User: The target is Integron, from Rhodobacterales; the sequence may be one domain of it.
Target sequence: MKNLLISATVATLCCSALAAQTSVEQSKSIPIMLLPDTDHGTCSIGLQVNQGGAELRSGPGTQFPVIAILEAGHVVSGCNEQDGWDGVIDGQDETCSIGISVATPRPYIGPCDSGWIDQNSLTSIYG
Starting binder, a 63-residue minibinder: QTEEEKELEALYIQFLEDTEMNKIIGKLSPKASELVFKKAQKIKEEGNLKRLKKMYKRMKKAQ

Predicted starting complex, target first:
């Protein structure tokens, strides 16, 4: 007589939600990077919003959600560019904790709104 | 006063008085125009001729 009792106590893995979290996090935001600039400090480019206004997005592409709408004539500070998008800070200089040099690249963590705007919606006015 | 300082002052005056530059600035919003003049003045006060030349060229090219 063959008695084979296999008691399989399967510890259920609690990590099946990781794939969903990864997808959400990928669409969340792309940070604006403060880059070393030996001559002028961070985010020194002036950019005016063109006629028709501009969408401020959480990342450099139309797949990223719109987080604000900026009116025509509004001025933002340019920090980065990627794939035809400008990474910007909504404000200038010391008010936004920009304009000062940084020693190494770092993400913007400051008091002003930040995000990405299609370059076709902006005109460079200084920098 | 050095030659570089003379050239900087002359370029800054040209920035303020150039008819073509005034047309370009006149197309900007009031806020953007204010920021352009404040930035040019700051660059001039810093003595940075190279940067003022670069700003002048970029604004004319944006035509």
């Amino acid at each position: 007589m063959k008695n084979l009792l296999i008691s399989a106590t399967v510890a259920t893995l609690c990590c099946s939600a990781l794939a969903a979290q990864t997808s959400v996090e990928q669409s969340k935001s792309i940070p604006i990077m403060l880059l070393p600039d030996t001559d002028h400090g961070t985010c020194s480019i002036g950019l005016q919003v063109n006629q028709g206004g501009a969408e401020l997005r959480s990342g450099p592409g139309t797949q990223f959600p719109v987080i604000a709408i900026l009116e025509a004539g509004h001025v933002v500070s340019g920090c980065n560019e990627q794939d035809g998008w400008d990474g910007v800070i909504d404000g200038q200089d010391e008010t936004c904790s920009i304009g000062i040099s940084v020693a190494t690249p770092r993400p913007y963590i400051g008091p002003c709104d930040s995000g990405w705007i299609d370059q076709n919606s902006l005109t460079s006015i200084y920098g | 006063q050095t030659e570089e300082e003379k050239e900087l002052e002359a370029l800054y005056i040209q920035f303020l008085e150039d008819t073509e530059m005034n047309k370009i600035i006149g197309k900007l919003s009031p806020k953007a125009s204010e920021l352009v003049f404040k930035k040019a003045q700051k660059i001039k006060e810093e003595g940075n001729l190279k940067r003022l030349k670069k700003m002048y060229k970029r604004m004319k090219k944006a035509q």
Every structure and every effect discussed here is computed, the effects coming from a structure prediction model's score for the interface, and nothing has been measured. First change: A32Q. Is it predicted to cost us anything in binding to the target?

Expert: Yes, predicted binding is lost. Ala32 is on the binder's second helix, lightly touching the target's Gln48, Val75 and Ile125. With Gln32 the model no longer settles on a definite placement against the target. Probably the longer, polar side chain is too big for a spot that suits a tiny one. The starting design remains the working design.

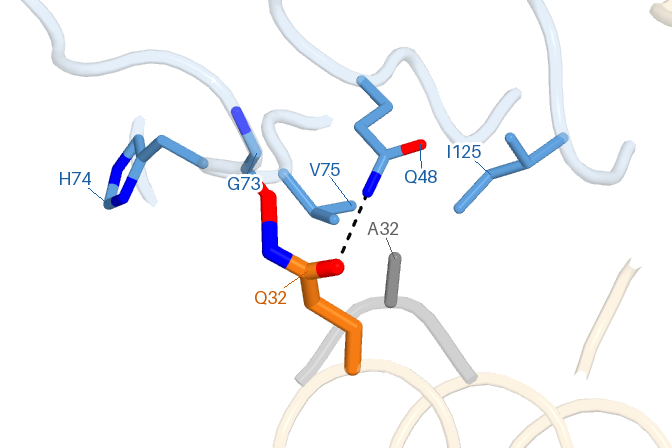
Close-up of A32Q, with the old side chain in gray, the new one in orange and the target's residues, including Gln48, Val75 and Ile125, in blue. Only one of the repeated predictions is pictured each time, with dashes for its possible hydrogen bonds; the text follows the consensus of the predictions, so the two can differ.

User: Next, K39L. Does it strengthen how the binder is predicted to hold onto the target?

Expert: No, predicted binding gets weaker. Lys39, also on helix 2, lies against the target's Tyr126. Leu39 is greasy enough to lie against an aromatic ring, yet its placement becomes uncertain. Leucine gives up lysine's positive charge, which may matter with the target's acidic Asp93 in the neighborhood. Lys39 stays.

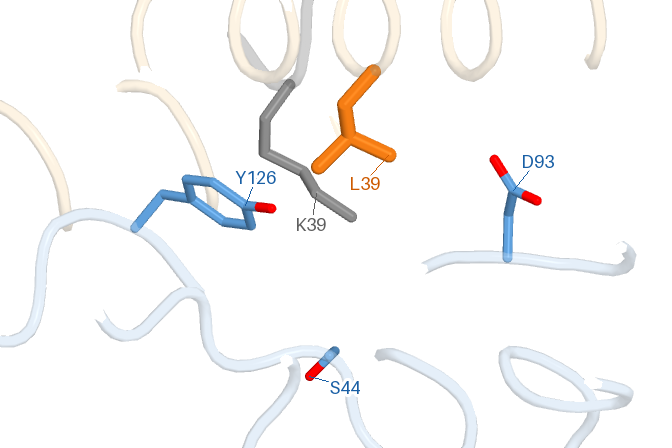
Close-up of K39L, with the target's Ser44, Asp93 and Tyr126.

User: Now a pair, L35F and M55I. Does it compromise predicted binding relative to the working design?

Expert: Yes, the model expects weaker binding. Leu35 on helix 2 packs against the target's Val75 and Gln92, while Met55 on helix 3 packs against Tyr126. Neither Phe35 nor Ile55 finds a reliable position. Phe35 may be too bulky for its site, but the pair can't show which change does the harm. Both are dropped.

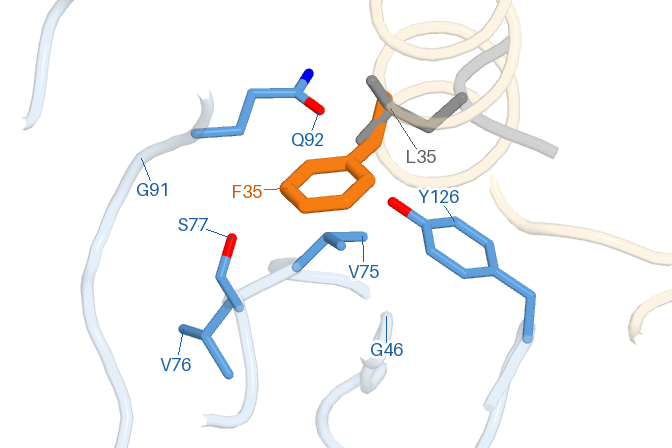
Close-up of L35F, with target residues including Val75, Gln92 and Tyr126.

User: What is the predicted verdict on L35F with K39R?

Expert: Detrimental, by the model's estimate. Leu35 loses its settled packing on the target's Val75 and Gln92, and Lys39 its packing on Tyr126; the replacements have no dependable pose. Arginine keeps the positive charge at 39, so charge loss can't be the explanation here. The bulk of Phe35 is a likelier suspect, though the two changes aren't separated. The working design is unchanged.

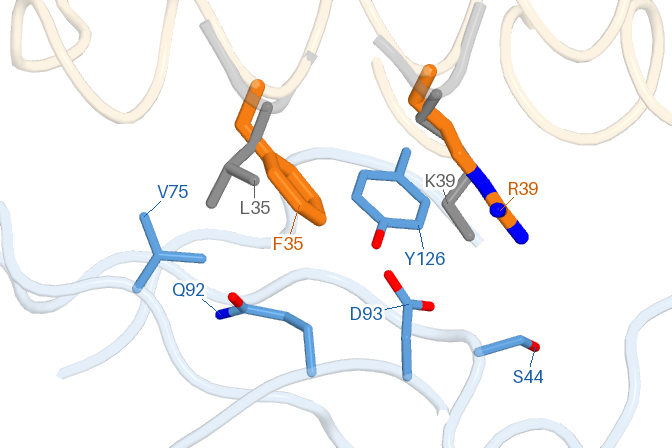
Close-up of L35F and K39R, with the target's Ser44, Val75, Gln92, Asp93 and Tyr126.

User: Back to position 32, with A32T. Is that predicted to cost us any binding?

Expert: Yes, some predicted binding goes. Threonine is only a little larger than alanine, but the light contact with the target's Gln48, Val75 and Ile125 still gives way to an uncertain placement. That suggests there is little spare room beside this part of helix 2, even for a modest polar side chain. Ala32 stays.

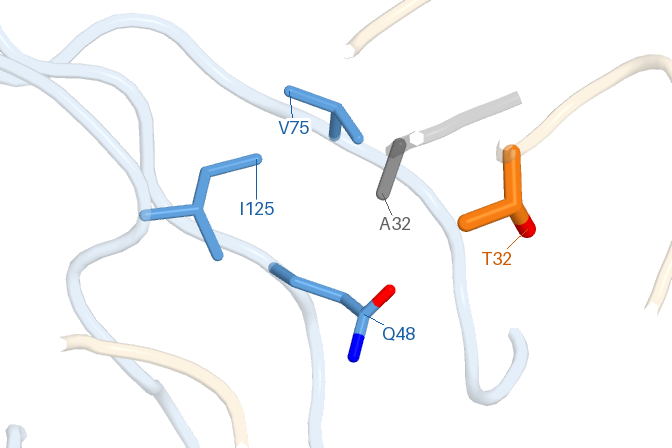
Close-up of A32T, the variant laid onto the earlier design's pose, with the target's Gln48, Val75 and Ile125.

User: And A32E together with K39I: does this variant strengthen the predicted hold on the target?

Expert: No, the hold is predicted to weaken. Glu32 replaces a small residue beside the target's Gln48, Val75 and Ile125, and Ile39 replaces the lysine that lies on Tyr126. The model is unsure where either new side chain goes. Glutamate brings both size and charge to a tight, partly greasy spot, a plausible problem, but the blame can't be divided. Neither change is kept.

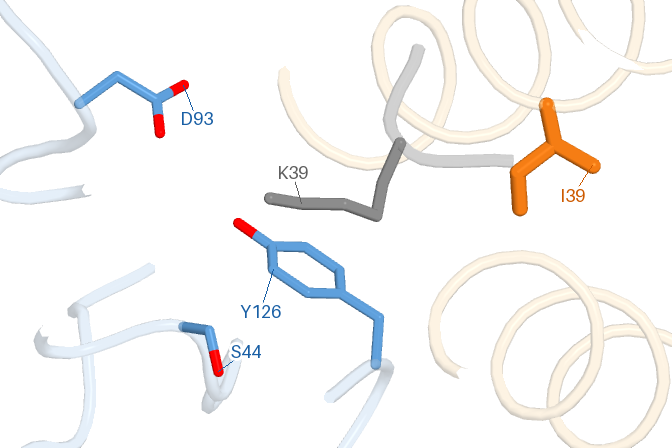
Close-up of K39I, the variant laid onto the earlier design's pose, with the target's Ser44, Asp93 and Tyr126.

User: Does L35Y with K54Q compromise predicted binding relative to the working design?

Expert: Yes, it is predicted to bind less well. Leu35 has its packing on the target's Val75 and Gln92 to lose; Lys54, on helix 3, only grazes Gly127. Neither Tyr35 nor Gln54 is placed with confidence. Tyr35 is another large aromatic at position 35, so size may again be the trouble, though K54Q could contribute. The working design stands.

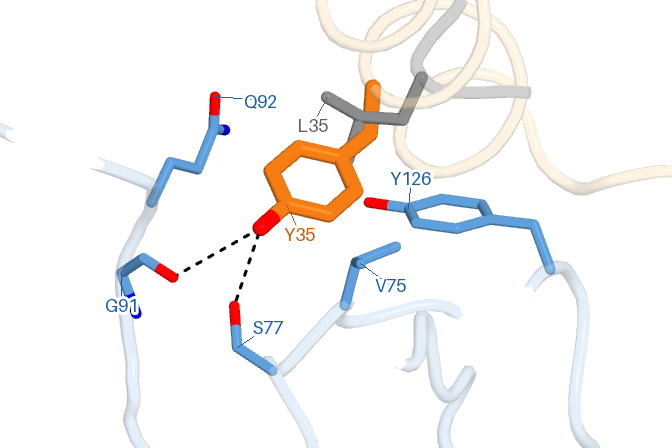
Close-up of L35Y, with target residues including Val75, Gln92 and Tyr126.

User: Then take L35F on its own. What is the predicted verdict?

Expert: Detrimental: predicted binding drops. This variant isolates the change, so Phe35 is unfavorable by itself in this design. Leucine's contacts with the target's Val75 and Gln92 are replaced by an ill-defined placement, most simply because the aromatic ring is too large for the space. Leu35 remains.

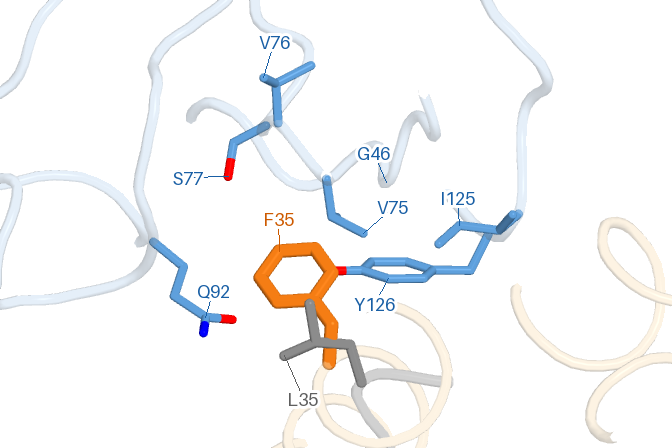
Close-up of L35F, with target residues including Val75, Gln92, Ile125 and Tyr126.

User: D18E, on helix 1. Is it predicted to cost us anything?

Expert: No, it brings a large predicted gain in binding. Neither Asp18 nor Glu18 has a steady contact with the target, and the negative charge is retained. Elsewhere, the backbone of the binder's Lys27 gains a hydrogen bond to the target's Gln48, and Arg58 now packs on Ser124. Those contacts accompany the gain, but they don't explain how a change at 18 produces it. The working design now carries Glu18.

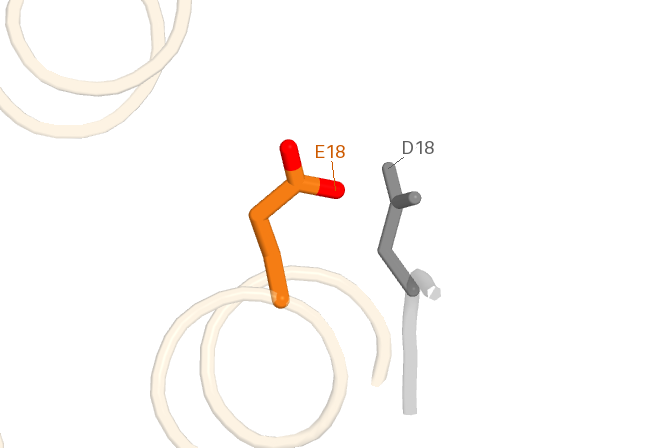
Close-up of D18E, the old binder laid onto the new pose, with no target residue near enough to draw.

User: On top of that, L28K. Does it strengthen the predicted hold on the target?

Expert: No, predicted binding becomes far weaker. Leu28 sits in the loop before helix 2 and packs on the target's Ile125. Lys28 has no clear resting place there. Putting a charged side chain where a greasy one met a greasy partner is the likely fault. Leu28 is retained.

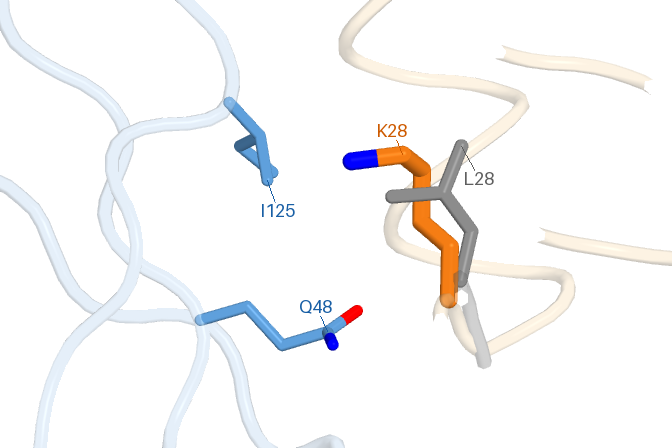
Close-up of L28K, with the target's Gln48 and Ile125.

User: Does V36Y plus R58V compromise predicted binding relative to the working design?

Expert: Yes, severely, according to the model. Tyr36 looks good in isolation: it still packs on the target's Ile125, adds Tyr126, and its side chain hydrogen-bonds to the backbone of Ile125. On helix 3, Val58 packs on Ser124, Ile125 and Tyr126 but loses arginine's hydrogen bond to Ser124. Losing that polar, charged side chain may outweigh the added contacts, though the changes aren't tested apart. Val36 and Arg58 stay.

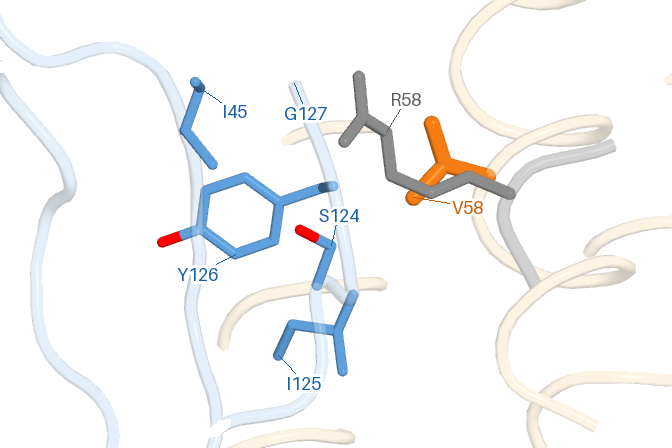
Close-up of R58V, with the target's Ile45, Ser124, Ile125, Tyr126 and Gly127.

User: What is the predicted verdict on A10K, in helix 1?

Expert: Beneficial, with a clear predicted improvement. Position 10 has no steady contact with the target before or after, so the interface offers no explanation. The change adds a positive charge away from the contact surface, and how that helps is left open. Lys10 joins Glu18 in the working design.

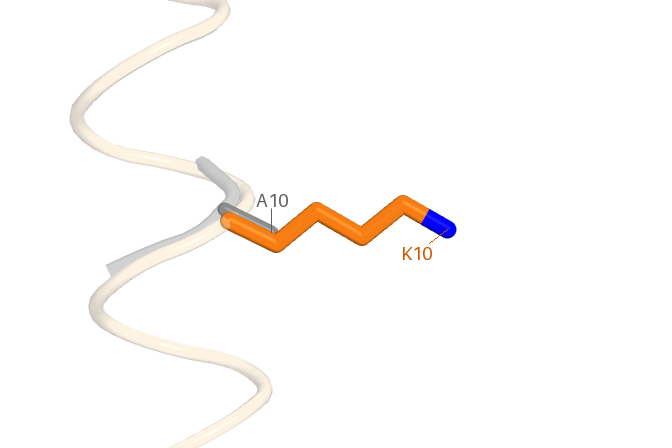
Close-up of A10K, with no target residue near enough to draw.

User: Now L35V with M55F. Is there a predicted cost in binding?

Expert: No cost; binding is predicted to improve. Val35 keeps leucine's contacts with the target's Val75, Gln92 and Tyr126 using a smaller side chain, and Phe55 still packs on Tyr126, now ring to ring. Nearby contacts shift: Ala32 packs on Ile125, Val36 moves from Ile125 to Tyr126, and Arg58 packs on His40 but loses its hydrogen bond to Ser124. Better-matched sizes may be the reason, but the pair shares the credit. Both changes are carried forward.

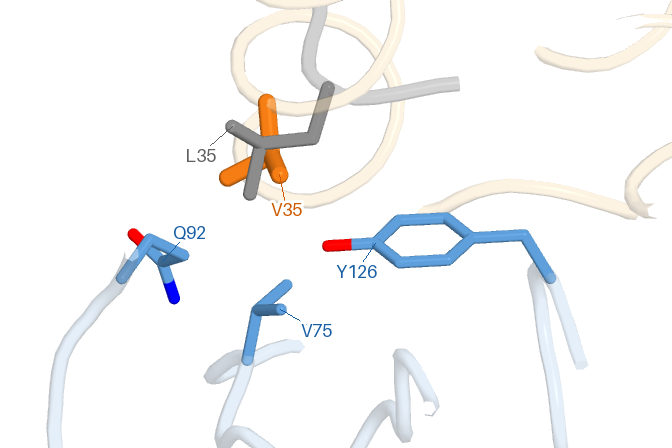
Close-up of L35V, with the target's Val75, Gln92 and Tyr126.

User: Next, K31A and A32I. Does this variant strengthen the predicted hold?

Expert: No, it is predicted to weaken it greatly. Lys31 packs on the target's Val75, and Ala32 on Gln48 and Ile125. After the changes, neither position has a trustworthy pose. Ile32 is greasy, so polarity can't be its problem; its size may be. Trimming Lys31 could also hurt, and the pair doesn't separate them. The working design keeps both original residues.

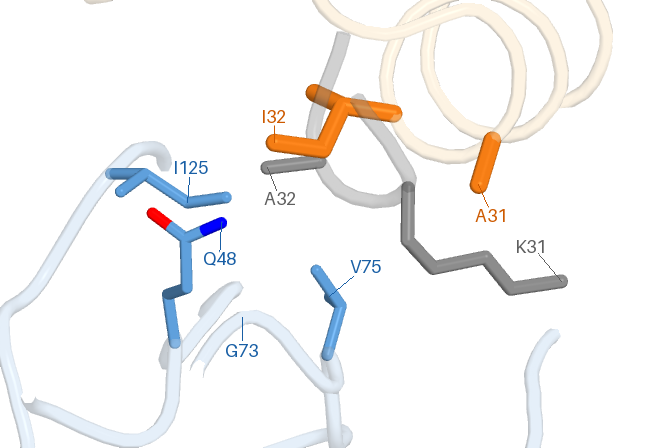
Close-up of K31A and A32I, with the target's Gln48, Gly73, Val75 and Ile125.

User: Does K44Y compromise predicted binding relative to the working design?

Expert: No, the prediction is about level. Residue 44, toward the end of helix 2, has no steady contact with the target as lysine or as tyrosine, which fits the lack of effect. With nothing gained, Lys44 stays.

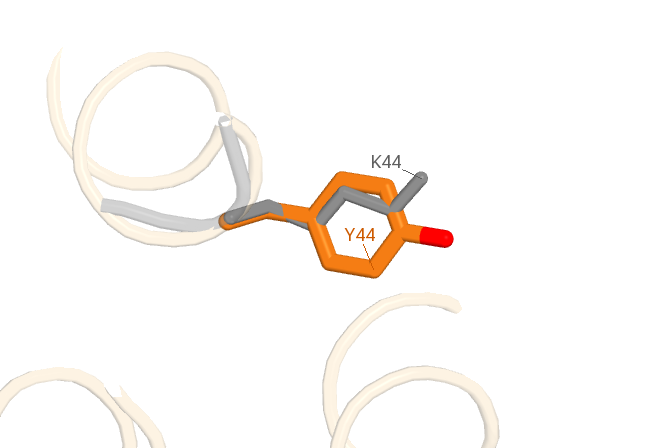
Close-up of K44Y, with no target residue near enough to draw.

User: What is the predicted verdict on K31A with Q63Y?

Expert: Detrimental; predicted binding falls. Ala31 keeps only a faint touch on the target's Gly73 and Val75, where Lys31 packed on Val75. Tyr63, in the tail, gains a light brush with Ile125, while neighboring Ala62 loses its packing on Tyr126. The shorter side chain at 31 probably covers less of the target, but Q63Y may share the blame. Neither is adopted.

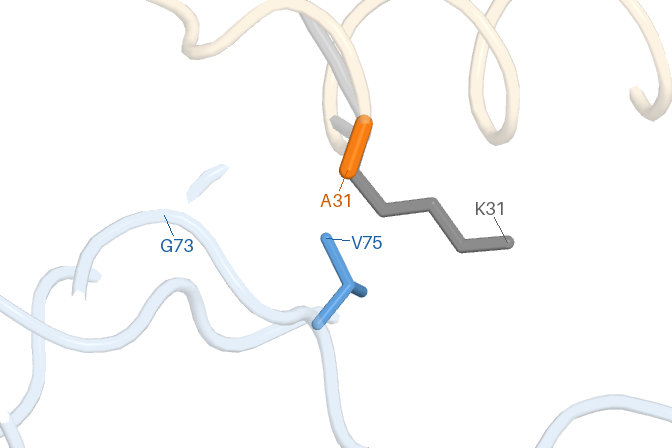
Close-up of K31A, with the target's Gly73 and Val75.

User: And I25T with M59F: any predicted cost in binding?

Expert: No, predicted binding improves. Position 25, at the end of helix 1, has no steady contact with the target either way. Met59 on helix 3 lightly touches Ile125 and Tyr126, and Phe59 does the same. An aromatic ring may suit that greasy, aromatic patch, but the listed contacts don't change, so they can't account for the gain or assign it to either change. Thr25 and Phe59 both enter the working design.

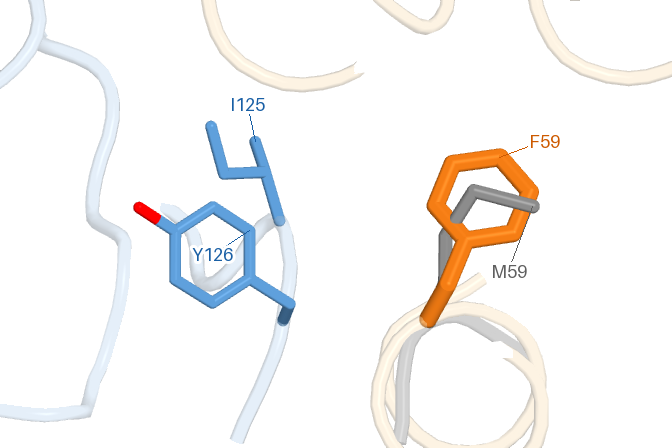
Close-up of M59F, with the target's Ile125 and Tyr126.

User: Does A32V with A62H strengthen the predicted hold on the target?

Expert: No, a much weaker hold is predicted. Ala32 packs on the target's Gln48 and Ile125; Ala62, near the end of helix 3, packs on Ser124, Ile125 and Tyr126. Val32 and His62 both lack a well-defined position. Each is larger than the alanine it replaces, so crowding is a reasonable guess, with the shares unknown. Both alanines stay.

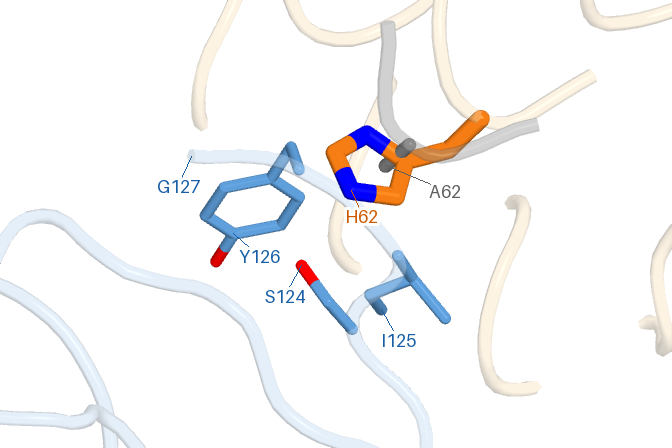
Close-up of A62H, with the target's Ser124, Ile125, Tyr126 and Gly127.

User: Which design is best overall, then?

Expert: The one carrying A10K, D18E, I25T, L35V, M55F and M59F, predicted to bind far better than the start.
Final binder sequence: QTEEEKELEKLYIQFLEETEMNKITGKLSPKASEVVFKKAQKIKEEGNLKRLKKFYKRFKKAQ

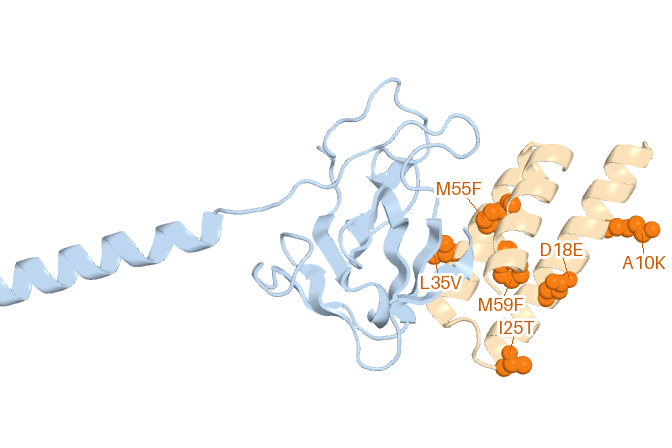
The whole final complex, with the target in pale blue, the binder in pale orange and the side chains that differ from the start as orange spheres.

User: So what does this target want from a binder?

Expert: The predictions favor a snug, mostly greasy surface with polar anchors around it. Leu28 should stay greasy against the target's Ile125. Position 35 favors a compact aliphatic side chain facing Val75, Gln92 and Tyr126; Phe is unfavorable alone, and Val does well alongside M55F. Phe55 suits Tyr126, with the same caveat about shared credit.

Keep position 32 as small as alanine: Gln and Thr each hurt alone, and every larger residue tried in a pair fared badly too. Ala62 probably deserves similar care, though its only test was in a pair.

Among the anchors, Ser29 hydrogen-bonds to Gln48 and to the backbone of Gly73. Lys39 pairs with Asp93 while lying on Tyr126, and replacing it with Leu is unfavorable. Lys42 pairs with Glu94. Arg58 hydrogen-bonds to the backbone of Ser44 and Gly127, and Lys31 covers Val75; the predictions favor keeping both, though neither was changed alone.

Finally, don't ignore residues away from the interface. D18E and A10K are each predicted to help on their own, for reasons the contacts don't reveal.